User: What is the target?

Expert: It is FlgF, a rod protein of the flagellar basal body, from Alphaproteobacteria.

User: Here is the target sequence: METPWLISLSRQVALKREMDAVANNMANMNTPAYKAERMMFAEYLVRPQKDAPLSFVQDKGMMRDLRDGPLTNTGNPLDLALTGDGYFMVDTENGERYTRSGRFQLDADGQIINQLGQRVLSTAGQPISIPPGTANISIAPDGTVSAGTEVVGTIGVVNFENPRAMKREANNLYAAEAAPQPLAGASVLQGMLEESNVNAVQELTNMIEVHRAYAANQKVLQDEHDRLRRAIGQIIGPAR

And here is the starting minibinder: HLSYDEIEAQVNEMIAYMEEQVRKHATISNMFALPALRMLKRLKDKISLKQFNDLFEYVKEYFLEVKAMNQ

Co-folded model of the target and the binder:
Amino acid sequence: METPWLISLSRQVALKREMDAVANNMANMNTPAYKAERMMFAEYLVRPQKDAPLSFVQDKGMMRDLRDGPLTNTGNPLDLALTGDGYFMVDTENGERYTRSGRFQLDADGQIINQLGQRVLSTAGQPISIPPGTANISIAPDGTVSAGTEVVGTIGVVNFENPRAMKREANNLYAAEAAPQPLAGASVLQGMLEESNVNAVQELTNMIEVHRAYAANQKVLQDEHDRLRRAIGQIIGPAR
Amino acid sequence: HLSYDEIEAQVNEMIAYMEEQVRKHATISNMFALPALRMLKRLKDKISLKQFNDLFEYVKEYFLEVKAMNQ
Repeated sequence: METPWLISLSRQVALKREMDAVANNMANMNTPAYKAERMMFAEYLVRPQKDAPLSFVQDKGMMRDLRDGPLTNTGNPLDLALTGDGYFMVDTENGERYTRSGRFQLDADGQIINQLGQRVLSTAGQPISIPPGTANISIAPDGTVSAGTEVVGTIGVVNFENPRAMKREANNLYAAEAAPQPLAGASVLQGMLEESNVNAVQELTNMIEVHRAYAANQKVLQDEHDRLRRAIGQIIGPAR
Repeated sequence: HLSYDEIEAQVNEMIAYMEEQVRKHATISNMFALPALRMLKRLKDKISLKQFNDLFEYVKEYFLEVKAMNQ
């Protein structure tokens, strides 16, 4: 029967998908707050219990590792990090998007933007403007932005009941169909930046191990193909 | 243990070998080995020398496996 061959072919598809995830992780190991993609199978083996929320929400393909990346002190007053759960909001041409990356800057009009020029939104859903000539921008743990002594707005930080249901888009942005929820328990850290949670050494090791598994599985497929060809030849026979 | 530069020199030789093998025949093994070597090279000075040495030995073992397949 062809059941072992079909199982091996299914594994080849899964291994190819894992290679793509490793490639994406490696390309983003220096991307602030990037969350590594991991194959569902590997996560399932680490968490054998069937009642895990991950198995109810995620496809059998790849799932996002939501663990926080390391924090780095940059000293830049517009580099922000979040402790705990939560996302910053940005306004894009396609609507609101969400990100863990707190690498922000000012545009020419004094508005807080990300590196793509997209405006960071306040709790009220509005851009935040810093008056010209401001010498000191301070950001409190609740996200309140002060230009000197004047409060100019509060950075919007939101959460989602199921962060894995959000769709990763280009430039480390997330789209969500669910309404964002008010945040509890997270703090904004000024002058700090969350780094990628990708471990470059582990990803390189994973690349090699995935290739070894692919090569071993390819040998199984070739051996089964050869067995089937010999069996078919014996059934058909030369008796014509 | 080797220095960062000594490892990089050996990795560069391995990359040159794999680039020629991919030009001759782009097997799956050849196409996987080349990115692995290039990634190791990008980690120079980004990880500790001990980690770089340990990872180099792992990647070198893999490279030798692929090289044996080409012969």

Where do they meet?

Expert: The site spans two largely helical stretches of the target, Lys16 to Asn30 and Ala200 to Ala215, which face the binder's second and third helices. All structures and binding effects here are computed, with a model rating the interface, and none is measured. Each variant carries replacements in the binder and is compared with the incumbent, the best design so far.

User: What about F32Y with I47K? The binder's Phe32, in helix 2, rests on the target's Met19 and His211, and its loop residue Ile47 on Val201.

Expert: The calculation favors this variant, which becomes the incumbent. Tyr32 contacts Met19 and Met207 and hydrogen-bonds to the target's Asp20, while Lys47 only grazes Val201. The added hydroxyl may help, though neither replacement is tested alone.

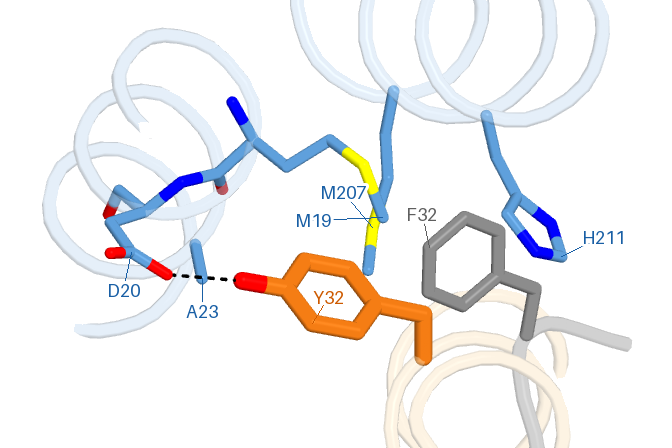
F32Y near target Met19, Asp20 and Met207, with the old side chain gray, the new orange and the target blue. Here and below, any dashes link polar atoms that lie close in one sampled model; the discussion ignores those that don't recur across predictions.

User: And M39Q? Met39, in helix 2, lies against the target's Met26, Met29 and Leu204.

Expert: It is superior by the score and is kept. Gln39 has the same partners, and the binder's Tyr32 now also touches His211. The contacts do not clearly explain the advantage of an amide here.

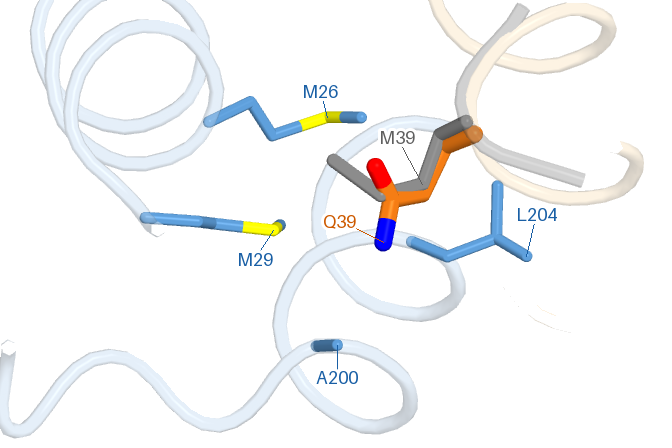
M39Q beside target Met26, Met29 and Leu204.

User: Consider Y32L, Y58Q and Y62H. Tyr32 now bonds to the target's Met19 backbone. In helix 3, Tyr58 covers Thr205 and Ile208 and bonds to Glu209, while Tyr62 covers Ile208 and bonds to His211.

Expert: This variant is far less likely to bind, by the model. His62 preserves its contacts, but Leu32 loses the hydrogen bond and Met207, and Gln58 hardly reaches the target. Losing those two rings probably costs both packing and polar anchoring.

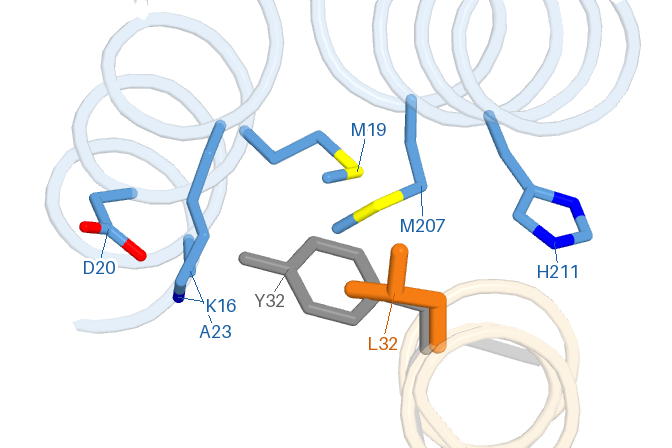
Y32L among target Met19, Met207 and His211.

User: What of T27S with A36V? Thr27 is a loop residue with no lasting contact, and Ala36, in helix 2, skims Leu204 and Met207.

Expert: The score is essentially level, so the incumbent stays. Ser27 remains uninvolved, while Val36 nestles against Leu204, Met207 and Ile208. The fuller packing brings no evident gain in this pairing.

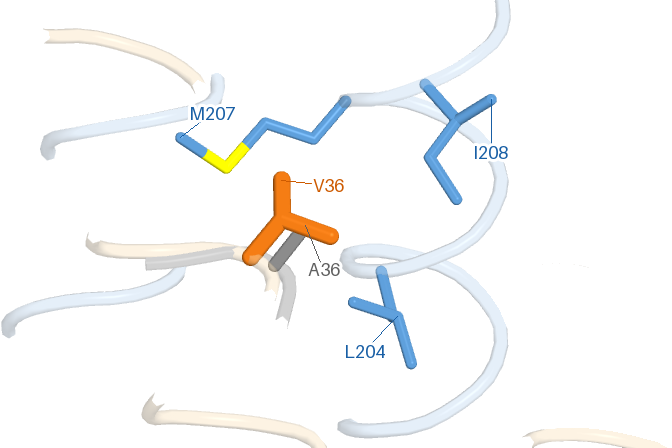
A36V facing target Leu204, Met207 and Ile208.

User: How about S29D, A36R and L40A, all in helix 2? Ser29 hydrogen-bonds to His211, and both Ala36 and Leu40 brush Leu204.

Expert: The calculation strongly disfavors them. Asp29 keeps the bond and Arg36 reaches the Met207 backbone, but the binder's Tyr32 and Pro35 lose Met207, and Tyr32 its bond to Met19. A long, charged arginine may crowd this hydrophobic patch.

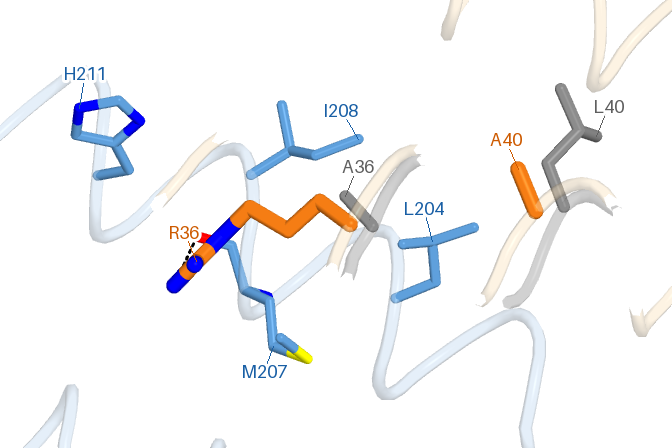
A36R and L40A near target Leu204 and Met207.

User: Take Y32V with Y62F. These tyrosines hydrogen-bond to the Met19 backbone and His211, respectively.

Expert: The pair is inferior by the score. Val32 loses Met19, and Phe62 still lies on Ile208 and His211 but cannot make the bond. The missing hydroxyls are a plausible cause, along with valine's shorter reach.

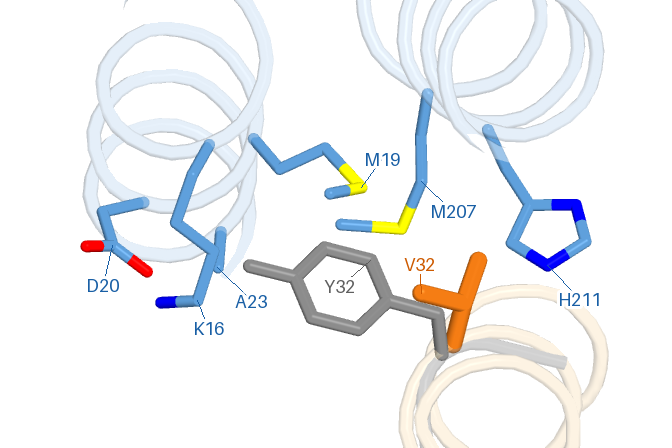
Y32V near target Met19, Met207 and His211.

User: What does L55E do? Leu55, in helix 3, sits on Val201.

Expert: It is much less likely to bind, by the model, which finds no reliable placement for the binder. A carboxylate against this nonpolar surface would probably shed water without gaining a partner.

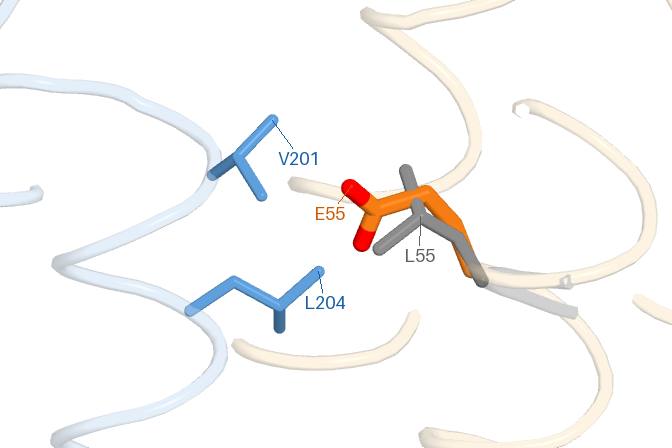
L55E, overlaid on the earlier pose, by target Val201 and Leu204.

User: And I28L, Y32F and Y62F? Ile28, in helix 2, touches the target's Lys16 and Tyr214, and the tyrosines bond to Met19 and His211.

Expert: This variant is far inferior by the score. Leu28 trades its partners for Met19, and both phenylalanines pack without hydrogen bonds. Rings alone may be insufficient, although the change at 28 could share the blame.

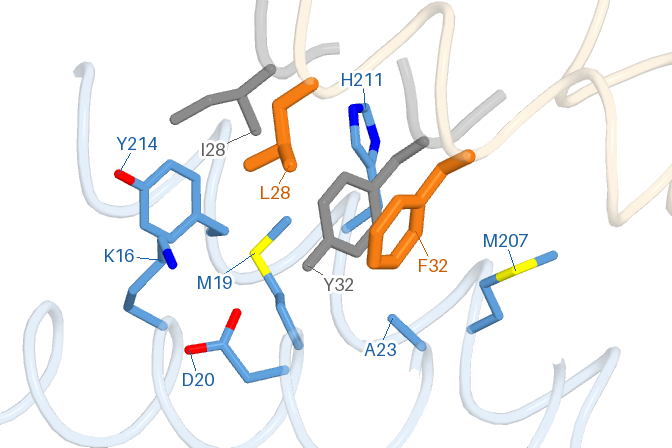
Y32F and I28L near target Lys16, Met19 and Tyr214.

User: What about L40F, E65A and V66G? Leu40 grazes Leu204. In helix 3, Glu65 forms a salt bridge with Arg212 and Val66 skims His211.

Expert: They are heavily disfavored by the calculation, and no dependable binding arrangement emerges. Alanine cannot form the salt bridge, glycine tends to weaken helices, and phenylalanine adds bulk. Any of these could contribute.

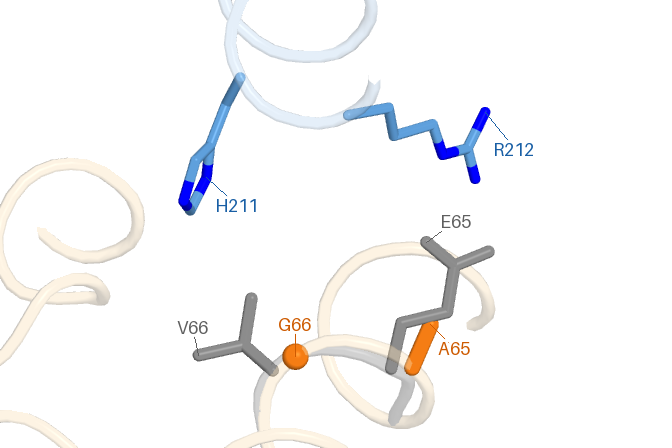
E65A and V66G, overlaid on the earlier pose, by target His211 and Arg212.

User: Consider A36P with K47E. Ala36 lightly touches Leu204 and Met207, and Lys47 now rests on Val201.

Expert: Binding is far less likely, by the model. Pro36 contacts Met207 and Ile208, while Glu47 scarcely meets Val201. Proline may strain helix 2, and the charge reversal may also hurt.

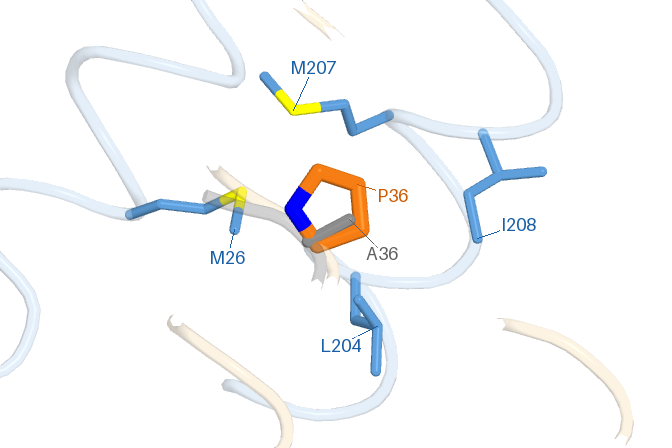
A36P beside target Leu204, Met207 and Ile208.

User: How do L43Y, Y58W and Y62L fare? Leu43, in helix 2, brushes Ala200, Val201 and Leu204. Both tyrosines cover Ile208, bonding to Glu209 and His211.

Expert: They are greatly inferior by the score, with the binder's position left uncertain. Larger side chains at 43 and 58 may not fit, and leucine at 62 cannot hydrogen-bond through its side chain.

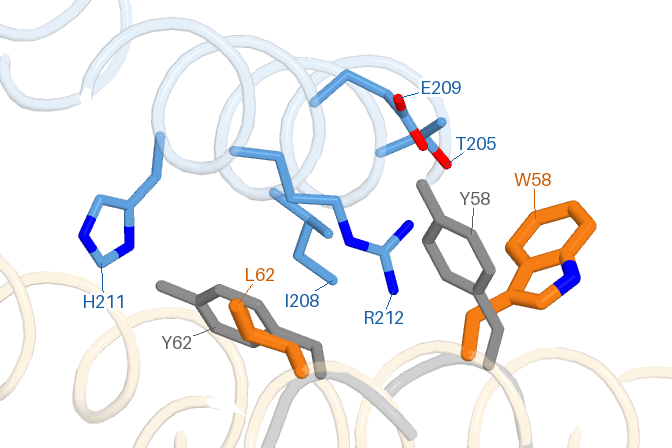
Y58W and Y62L, overlaid on the earlier pose, around target Ile208, Glu209 and His211.

User: And L40M, Y58K and Y62L? Leu40 has slight contact with Leu204, and the same two tyrosines flank Ile208.

Expert: The calculation disfavors this variant. The binder shifts, leaving Met40 without a regular partner, Lys58 on Leu204 and Ile208, and Leu62 on Met207, Ile208 and His211. That packing apparently cannot make up for the lost rings and their hydrogen bonds.

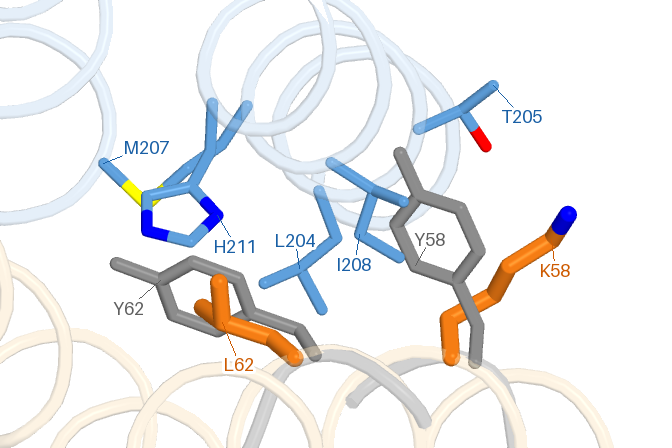
Y58K and Y62L near target Leu204, Ile208 and His211, with the old binder overlaid on the new pose.

User: What of Q51L? Gln51, in helix 3, has no persistent target contact.

Expert: The model finds it about equally likely to bind, and it is not kept. Leu51 just brushes Val201, probably too lightly to matter.

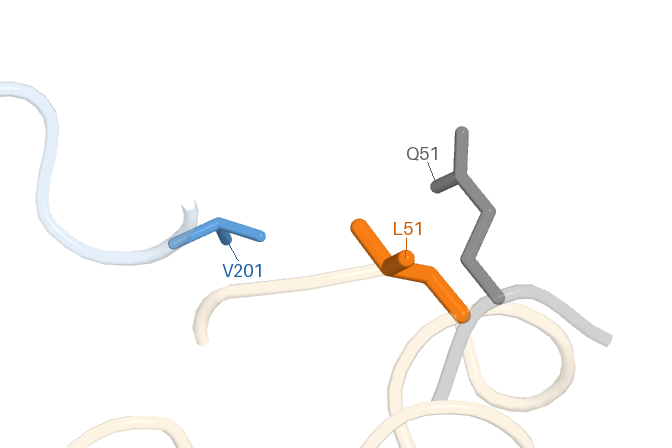
Q51L near target Val201.

User: And Y58S? Tyr58 lies across Thr205 and Ile208 and bonds to Glu209.

Expert: It is strongly disfavored by the calculation. Ser58 hardly reaches Ile208, and the binder's Tyr32 and Pro35 lose contacts too. This single replacement suggests that the tyrosine steadies the wider interface, which a hydroxyl on a short side chain cannot do.

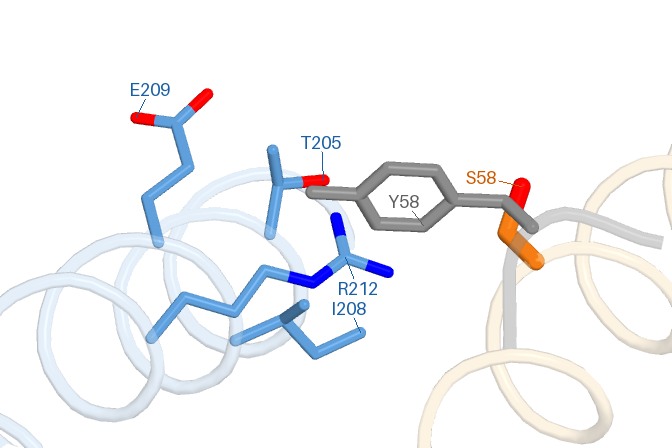
Y58S opposite target Thr205, Ile208 and Glu209.

User: Take S29D, P35K and D45Y. Ser29 bonds to His211, Pro35 in helix 2 touches Met207, and the loop's Asp45 has no steady partner.

Expert: This variant is superior by the score and becomes the incumbent. Asp29 both bonds to and presses against His211, Lys35 skims Ala23 and Met207, and Tyr45 stays uninvolved. The binder's Leu40, Arg42 and Leu43 gain contacts with the target's Leu204, Met29 and Ala200. Removing proline may let helix 2 settle closer, but the credit cannot be divided.

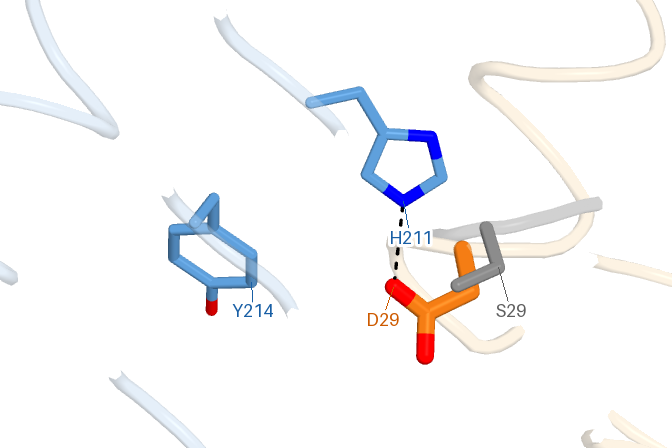
S29D beside target His211 and Tyr214.

User: What about A36V with D54S? Ala36 still grazes Leu204 and Met207, and Asp54, in helix 3, makes no lasting contact.

Expert: The pair is more likely to bind, by the model, and is carried forward. Val36 fits against Leu204, Met207 and Ile208, Ser54 has no partner, and the binder's Tyr58 gains a bond to Arg212. Since valine brought no gain alongside T27S, the benefit may depend on D54S or the intervening replacements.

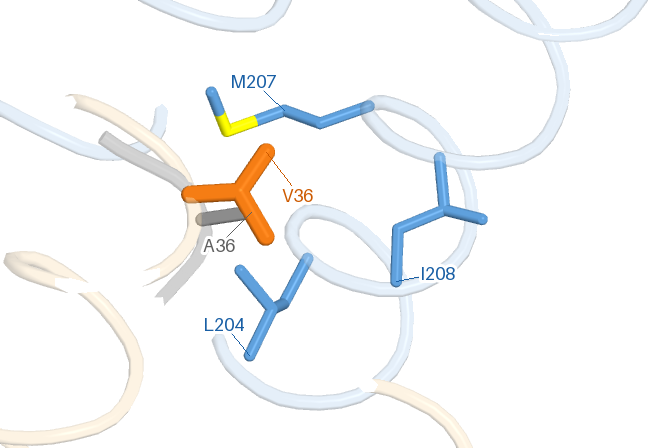
A36V against target Leu204, Met207 and Ile208.

User: And E8D with Q39M? Glu8, in helix 1, has no regular contact, and Gln39 touches the target's Met26.

Expert: The calculation disfavors them sharply and yields no trustworthy pose. That agrees with the earlier preference for glutamine at 39, though aspartate might also weaken helix 1.

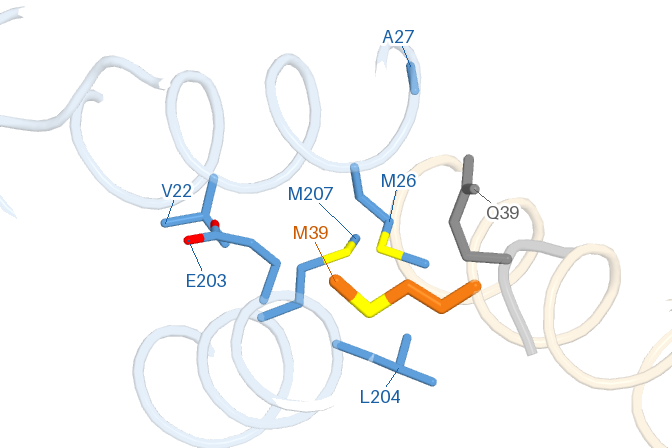
Q39M, overlaid on the earlier pose, near target Met26 and Leu204.

User: Which design is best overall?

Expert: The incumbent carrying S29D, F32Y, P35K, A36V, M39Q, D45Y, I47K and D54S is far superior to the start by the score, with a confidently predicted interface.

Its sequence is: HLSYDEIEAQVNEMIAYMEEQVRKHATIDNMYALKVLRQLKRLKYKKSLKQFNSLFEYVKEYFLEVKAMNQ

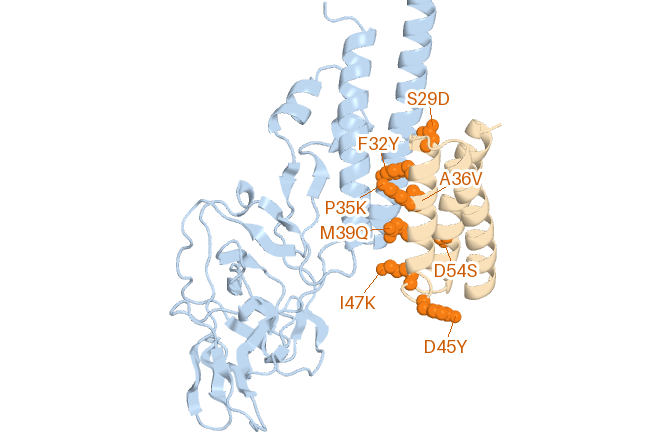
The final complex, with the target pale blue, the binder pale orange and side chains that differ from the start as orange spheres.

User: What does this target want from a binder?

Expert: The predictions favor nonpolar packing along the target's Val201, Leu204, Met207 and Ile208, supplied by the binder's Val36, Leu40, Leu55 and Val59. Tyrosines at binder positions 32, 58 and 62 add both rings and hydrogen bonds, to the target's Met19 backbone, Arg212 and His211 respectively. Around them, the binder's Ile28 meets Tyr214, Asp29 bonds to His211, Glu65 pairs with Arg212, and Gln39, Arg42 and Leu43 cover the target's Met26 and Met29 region.

Single replacements give the clearest guidance: the model prefers glutamine to methionine at 39, and disfavors an acid at 55 or serine at 58. Combined replacements suggest, less firmly, avoiding arginine or proline at 36, the loss of Glu65, and any move away from tyrosine at 32 or 62.